Designing a minibinder against a lipocalin-like protein

A methionine sits on a loop of our target, a lipocalin-like domain-containing protein from Hymenobacter, with an isoleucine and a leucine on either side. We approach this site with a helical minibinder of 70 residues. Every structure and outcome here is computed, and none has been confirmed by experiment.

The target sequence: MKPHLCLLALLLTASACKKEKTELEKLPDATQTGSGAGAFLLDGQAWLPDDSKTINIGGSGGGGYLAKWRRTKTGCSLSLTFSKYSDRTGLNIYLPDVRKTGTFQFDQQASIMLGDRNPAYGLFSMNKSVSIPRLFLTGPTATGTLTITRFDTVAHIVSGTFEMTVKEETGPETHQITHGRFDYPF

The starting binder: SIEAAKKGIREFFDALAKKARDYRKKGKLQEGKLIIYAEVMDFQKLVQDSQELMDDFEDERYKLSDEFKN

The two are predicted to dock like this:
């Protein structure tokens, strides 16, 4: 291989490294203003909501579906919703008791049917409404964290960052969710 | 009315319990579980703005969970 061909290959490799910053640069800033933004990297690629819209009963736009803070038997739970209608994917995060800023670990077995009895967990969904859905959860072997950076019950703003591995219950497939951020009214 | 909505929640989960038993009889419970989970998540969106309806919803979800313990 001629020396100038090796140098050209090195230059092309350097350019490829800049493209990974481009995916991260596509994500909205991690603000704390109640902007309605929620996004992450899915396996290194920007995952952006389709304007964070869901189908609404009663005709109103869907800001109320992004974050739900409610009293339960064990505390005040927070449910976070991230939807990308165009590709039938979504992420749901459940936190069993949120009253202030802090960090949650996603490291315990969870199940959709446990509802308010769940630990903190994440659920990534694929193939929604197209076929049998595929569900990927955090748990003891697919872990993550979420940090709440603002929790304001006067302004009704909850903001934070997250990362996690999610795993399909019946198979080897996992997905990496990194550089997650949300800035939701509630 | 709130009572009509509560009745609707009970009927929804009764139908899902029957569907789960039908999937079990067909040997398809693992596949059917995923479909039922999605239906529960979608229905939750309809009631999640009401504390009283959500309390009933969570009680019914817990009862349905018994169908998947085998």
């Amino acid at each position: 291989m001629k020396p100038h061909l090796c140098l050209l290959a090195l230059l092309l490799t350097a350019s490829a490294c800049k493209k990974e910053k481009t995916e991260l640069e596509k994500l909205p800033d991690a603000t704390q203003t109640g902007s309605g933004a929620g996004a992450f990297l899915l396996d290194g690629q920007a995952w952006l909501p389709d304007d964070s819209k869901t189908i609404n009963i009663g005709g109103s736009g869907g800001g109320g579906y992004l974050a739900k803070w409610r009293r339960t038997k064990t505390g005040c739970s927070l449910s976070l919703t991230f939807s990308k209608y165009s590709d039938r994917t979504g992420l749901n995060i459940y936190l069993p008791d949120v009253r202030k800023t802090g960090t949650f670990q996603f490291d315990q077995q969870a199940s959709i049917m446990l509802g308010d009895r769940n630990p903190a967990y994440g659920l990534f969904s694929m193939n929604k409404s197209v076929s049998i859905p595929r569900l990927f959860l955090t748990g003891p072997t697919a872990t993550g964290t979420l940090t709440i950076t603002r929790f304001d019950t006067v302004a009704h703003i909850v903001s934070g960052t997250f990362e996690m591995t999610v795993k399909e219950e019946t198979g080897p497939e996992t997905h990496q969710i990194t550089h997650g951020r949300f800035d939701y009214p509630f | 009315s709130i009572e009509a909505a509560k009745k609707g929640i009970r009927e929804f989960f009764d139908a899902l319990a029957k569907k789960a038993r039908d999937y079990r009889k067909k040997g398809k419970l693992q596949e059917g579980k995923l479909i039922i989970y999605a239906e529960v998540m979608d229905f939750q969106k309809l009631v999640q703005d009401s504390q009283e309806l959500m309390d009933d919803f969570e009680d019914e979800r817990y009862k349905l969970s018994d169908e998947f313990k085998n």

At the outset, the binder's second helix lies against the target's Ile112, Met113, Ile132 and Leu135. Its third helix also reaches Met113 and forms salt bridges with the target's Arg70 and Lys73. Mutations are always in the binder, and each round builds on the best design so far.

Would swapping the starting design for the Tyr62Trp variant improve our hold on the target? Prediction: no, it is a lateral change. Tyr62, on the third helix, rests against the target's Arg117. Tryptophan keeps that contact and also reaches Leu114, with no evident benefit. Either ring seems to serve, and tyrosine stays.

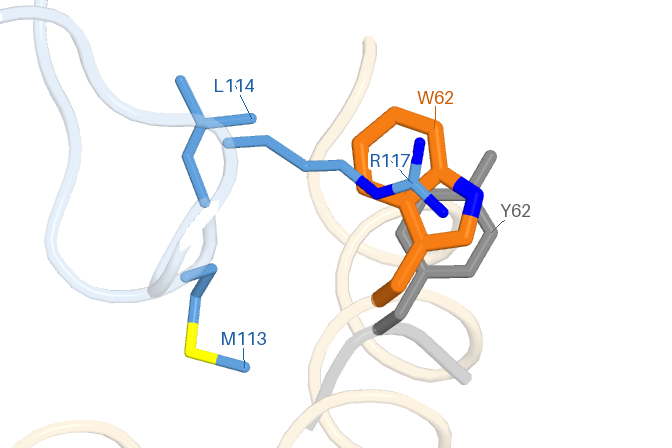
Tyr62Trp beside the target's Met113, Leu114 and Arg117, with the old side chain gray, the new one orange and target residues blue. Dashes in these pictures mark polar contacts in a single prediction; the description keeps to bonds found in a majority of the models.

Could Ala38Gln with Val40Ile cost the binder some of its grip? Prediction: no, the grip tightens. On the second helix, Ala38 only grazes the target's Pro133, whereas glutamine lies against both Pro133 and Lys128. Isoleucine meets the target's Met113 as valine did, and the binder's Ser65 now touches it too. Fuller packing may explain the gain, though we cannot divide the credit. Both mutations are carried forward.

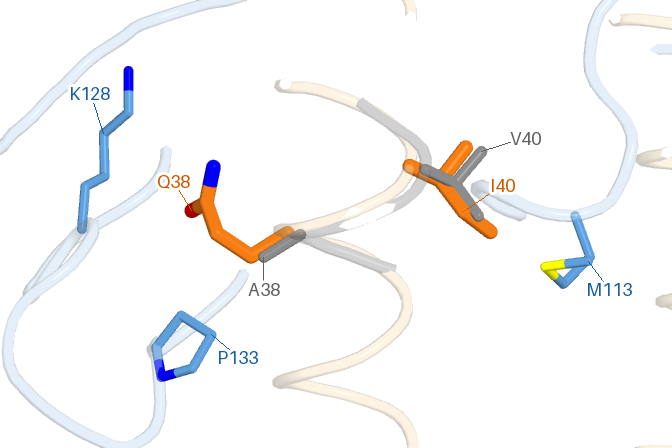
Ala38Gln and Val40Ile with the target's Met113, Lys128 and Pro133.

Would a variant with Asp55Glu and Leu64Glu bind better or worse than the best design so far? Prediction: far worse. No reliable binding arrangement emerges. On the third helix, Asp55 had paired with the target's Arg70, and Leu64 had leaned on Met113. Lengthening the acid could upset the salt bridge, and a charge suits methionine poorly, but neither is tested alone. We drop both.

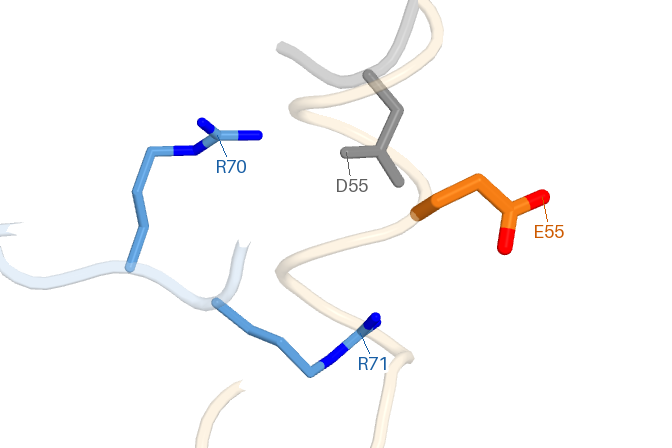
Asp55Glu, laid onto the earlier design's pose, near the target's Arg70 and Arg71.

Does combining Leu34Ile and Glu58Arg affect binding? Prediction: it seems to, and binding weakens greatly. The binder's placement is too uncertain to read new contacts. Leu34, on the second helix, had nestled among the target's Ile132, Pro133 and Leu135. Glu58, on the third, had hydrogen-bonded to the backbone of the target's Asp116, despite their like charges. Arginine looks complementary on paper, but its bulk, or isoleucine's different branching, may spoil the fit. Neither is kept.

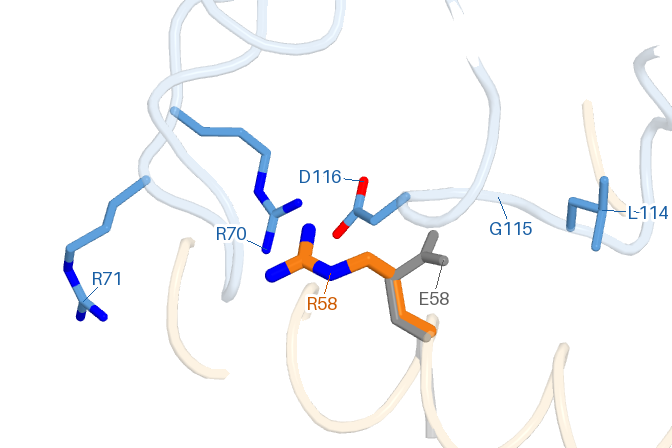
Glu58Arg, laid onto the earlier design's pose, near the target's Arg70, Gly115 and Asp116.

Should we consider Met41Gln with Arg61Leu a downgrade? Prediction: no, essentially a lateral move. On the second helix, Met41 touches the target's Ile112 and Leu123; glutamine gives up Leu123 but hydrogen-bonds to Asn92. On the third, leucine retains Arg61's contact with the target's Met113 while losing Gly115 and a hydrogen bond to the Ile112 backbone. Gains and losses may cancel, and we keep the original residues.

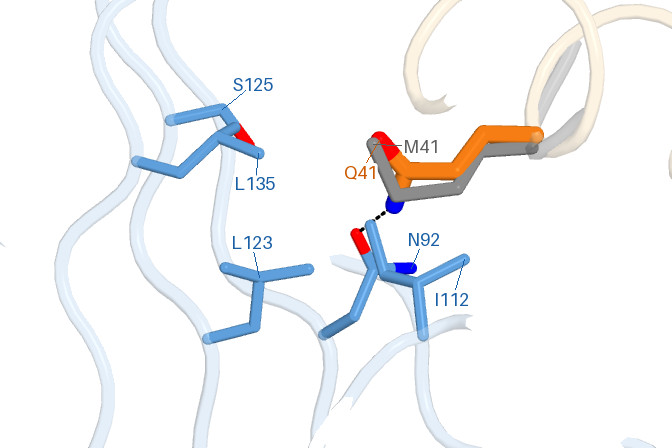
Met41Gln among the target's Asn92, Ile112, Leu123 and Leu135.

Would switching to Glu58Ala improve on the best design so far? Prediction: yes, an improvement. Alanine surrenders the backbone hydrogen bond and scarcely reaches the target's Asp116, but it also removes an acid from beside another acid. The binder shifts: its Gln30 hydrogen-bonds to Glu169 and touches Thr170, and its Lys33 meets Ile112. Meanwhile its Tyr37 and Ile40 leave Met113, and its Met41 leaves Leu123. Relief of repulsion without added bulk plausibly allows a better seating. Ala58 is carried forward.

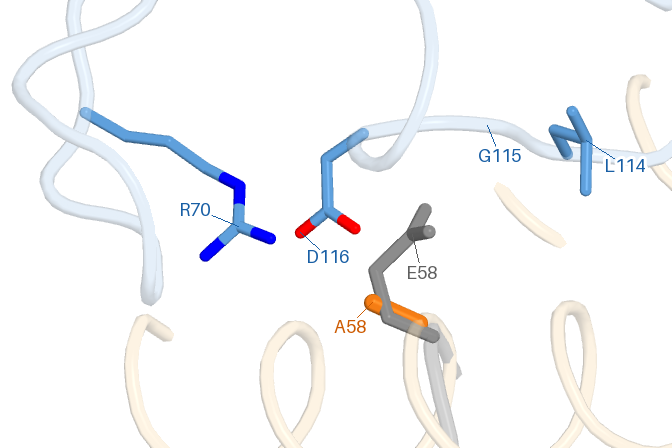
Glu58Ala beside the target's Arg70, Leu114, Gly115 and Asp116.

Might Ser65Glu cost the binder some grip? Prediction: yes, the grip loosens. Ser65, on the third helix, touches the target's Met113. Glutamate reaches Leu114 as well, and contacts appear elsewhere, but the bond from the binder's Gln30 to Glu169 is lost. A charge probably sits badly against these greasy side chains. Serine stays.

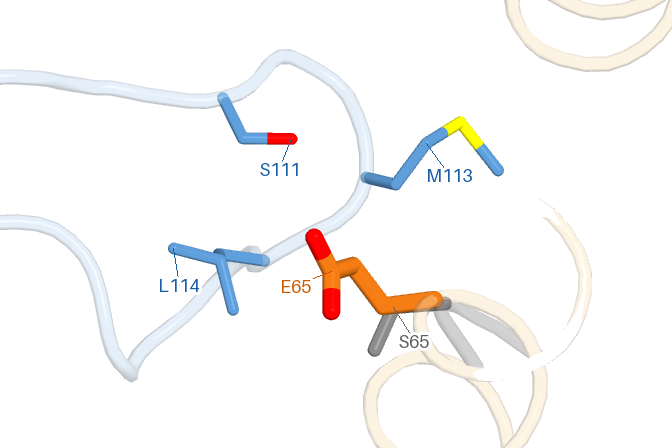
Ser65Glu near the target's Ser111, Met113 and Leu114.

Would Glu31Ile with Phe68Leu bind better or worse than the best design so far? Prediction: much worse. Position 31, on the second helix, still meets the target's Ile132, and position 68, on the third, still meets Met113. Yet the binder's Gln30 loses its hydrogen bond, and its Lys33 leaves Ile112 and Met113. Rings pack well against methionine, so phenylalanine may be missed, but the local contacts do not explain the loss or single out either mutation. Both are set aside.

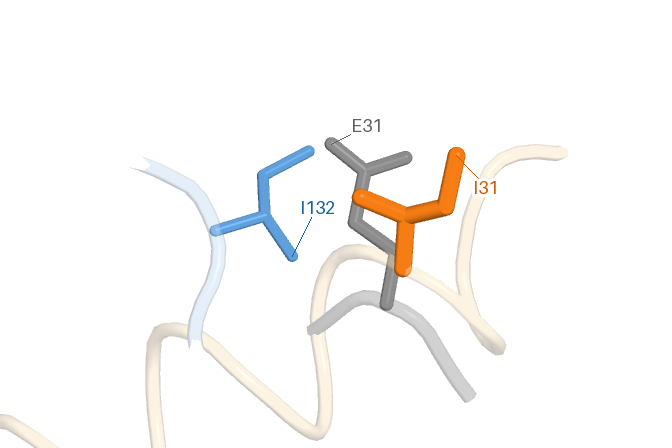
Glu31Ile beside the target's Ile132.

Does Tyr62Asn change how the binder binds? Prediction: it appears to, and binding weakens sharply. By now Tyr62 lies against both Leu114 and Arg117 of the target. Asparagine trades that packing for a hydrogen bond to Arg117, and the binder shifts, loosening its contacts through Gln30 and Lys33. Since tryptophan was tolerated earlier, a broad aromatic face seems to be what matters. We keep tyrosine.

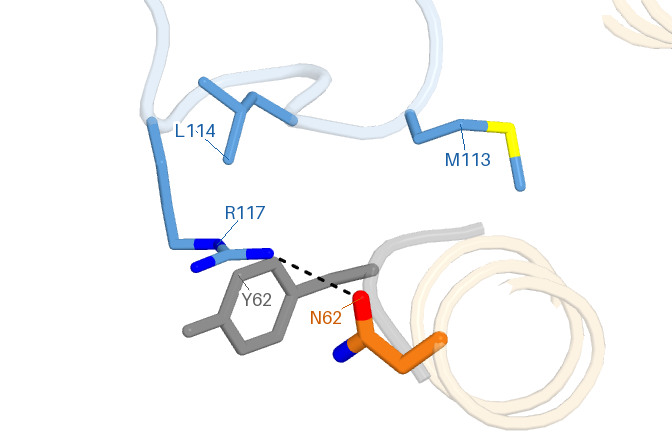
Tyr62Asn with the target's Met113, Leu114 and Arg117.

Is Ala17Ser a downgrade from the best design so far? Prediction: no, the two are about level. This position lies on the first helix, and neither residue makes lasting contact with the target, which probably explains the indifference. Alanine remains.

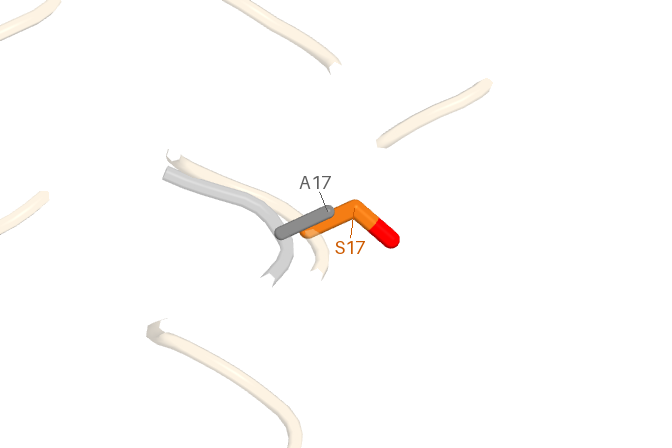
Ala17Ser, with no target residue close enough to be drawn.

Would adopting Asp42Leu and Leu64Lys improve our binder? Prediction: no, a major setback. No dependable complex is found. Asp42, on the second helix, had only brushed the target's Ser60, and Leu64 had been just in reach of Met113. Both variants that charge position 64 fare badly, which casts suspicion on it, but each carries another mutation. We discard the pair.

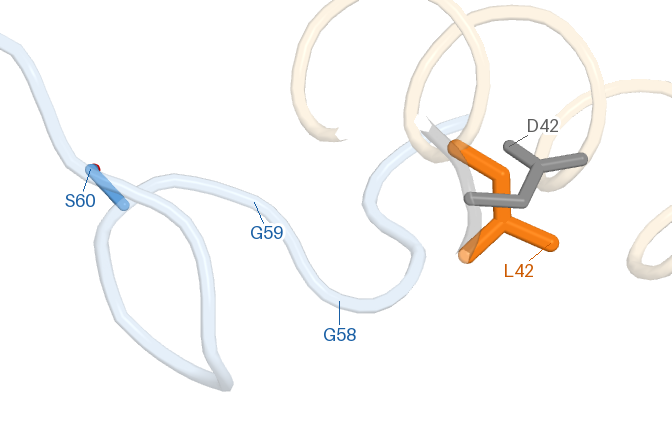
Asp42Leu near the target's Gly58, Gly59 and Ser60.

Could Tyr37Thr weaken the binder's grip? Prediction: yes, it slackens. From the second helix, Tyr37 spans the target's Ile112, Leu123 and Leu135. Threonine no longer reaches Leu123, and although the binder's Met41 takes up that contact, its Gln30 loses the bond to Glu169. The short side chain probably underfills this hydrophobic patch, so tyrosine stays.

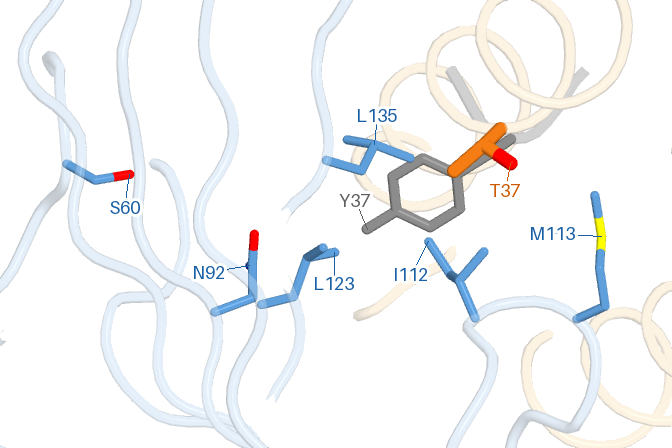
Tyr37Thr among the target's Ile112, Met113, Leu123 and Leu135.

Would Gln48Glu bind better or worse than the best design so far? Prediction: neither; about the same. In the loop between the second and third helices, both residues rest on the target's Tyr65. Glutamate adds a hydrogen bond to the Gly64 backbone, while the binder's Leu34 slips off Pro133. The similar shapes seem interchangeable here, and we retain glutamine.

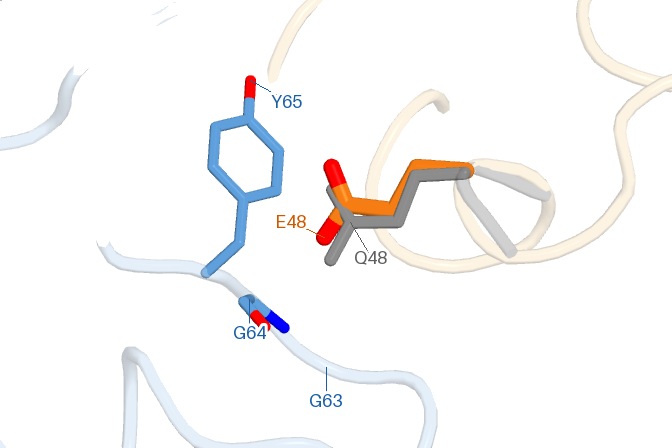
Gln48Glu beside the target's Gly63, Gly64 and Tyr65.

Do Ile35Trp and Asp59Arg together affect binding? Prediction: they seem to, weakening it a great deal. On the second helix, tryptophan extends Ile35's contact with the target's Ile132 to Ser131 and Pro133. On the third, Asp59 had bridged to the target's Lys73 and Arg117, whereas arginine finds no stable partner. The Gln30 hydrogen bond also goes. Charge reversal is the likelier cause, though tryptophan's bulk may contribute. Neither is kept.

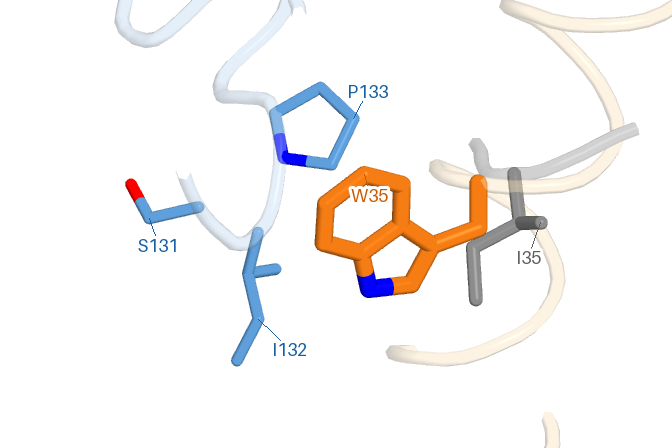
Ile35Trp against the target's Ser131, Ile132 and Pro133.

Should Tyr37Ile count as a downgrade? Prediction: yes, a steep one. Like threonine, isoleucine touches the target's Ile112 and Leu135 but misses Leu123, and the binder's Gln30 and Lys33 again lose contacts. Being hydrophobic is apparently not enough without the ring's reach. The contacts do not explain why isoleucine fares worse than threonine. Tyr37 stays.

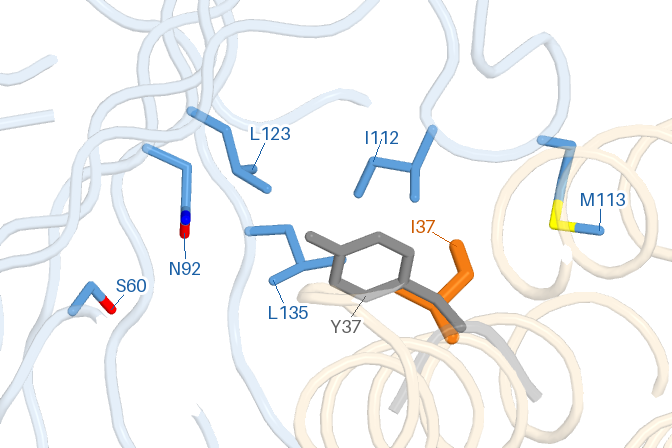
Tyr37Ile among the target's Ile112, Met113, Leu123 and Leu135.

The best design overall carries Ala38Gln, Val40Ile and Glu58Ala. Its interface is modelled with confidence, and it is predicted to bind far better than the start.

Its sequence: SIEAAKKGIREFFDALAKKARDYRKKGKLQEGKLIIYQEIMDFQKLVQDSQELMDDFADERYKLSDEFKN

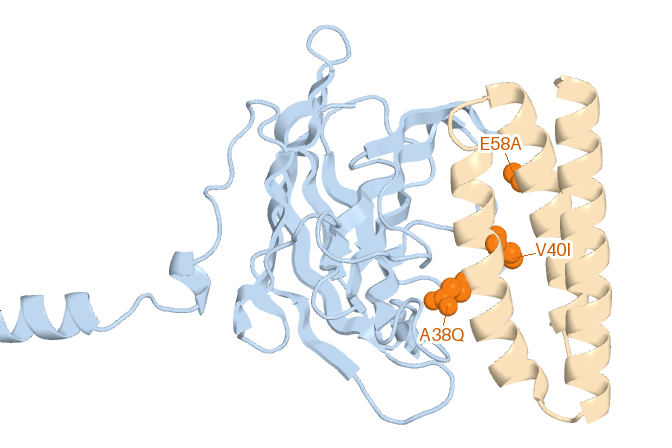
The whole final complex, with the target pale blue, the binder pale orange and side chains that differ from the start as orange spheres.

So what does this target want? The predictions favor aromatic rings at binder positions 37, over the target's Ile112, Leu123 and Leu135, and 62, against Leu114 and Arg117. They favor a small, neutral residue at 58, beside the target's Asp116, and Gln38 and Ile40 as a pair. The binder's Gln30 bonds to the target's Glu169 in the best model, a link that many of the weaker variants lose.

With less direct support, they favor keeping the binder's Leu34 and Ile35 on the target's Ile132, and its Phe68 on Met113. The same goes for its acids facing the target's basic residues: Asp49 to Lys68, Asp55 to Arg70, and Asp59 to Lys73 and Arg117. They argue against short replacements for the rings at 37 and 62, glutamate at 65 and, more tentatively, a charge at 64 or a positive residue at 59.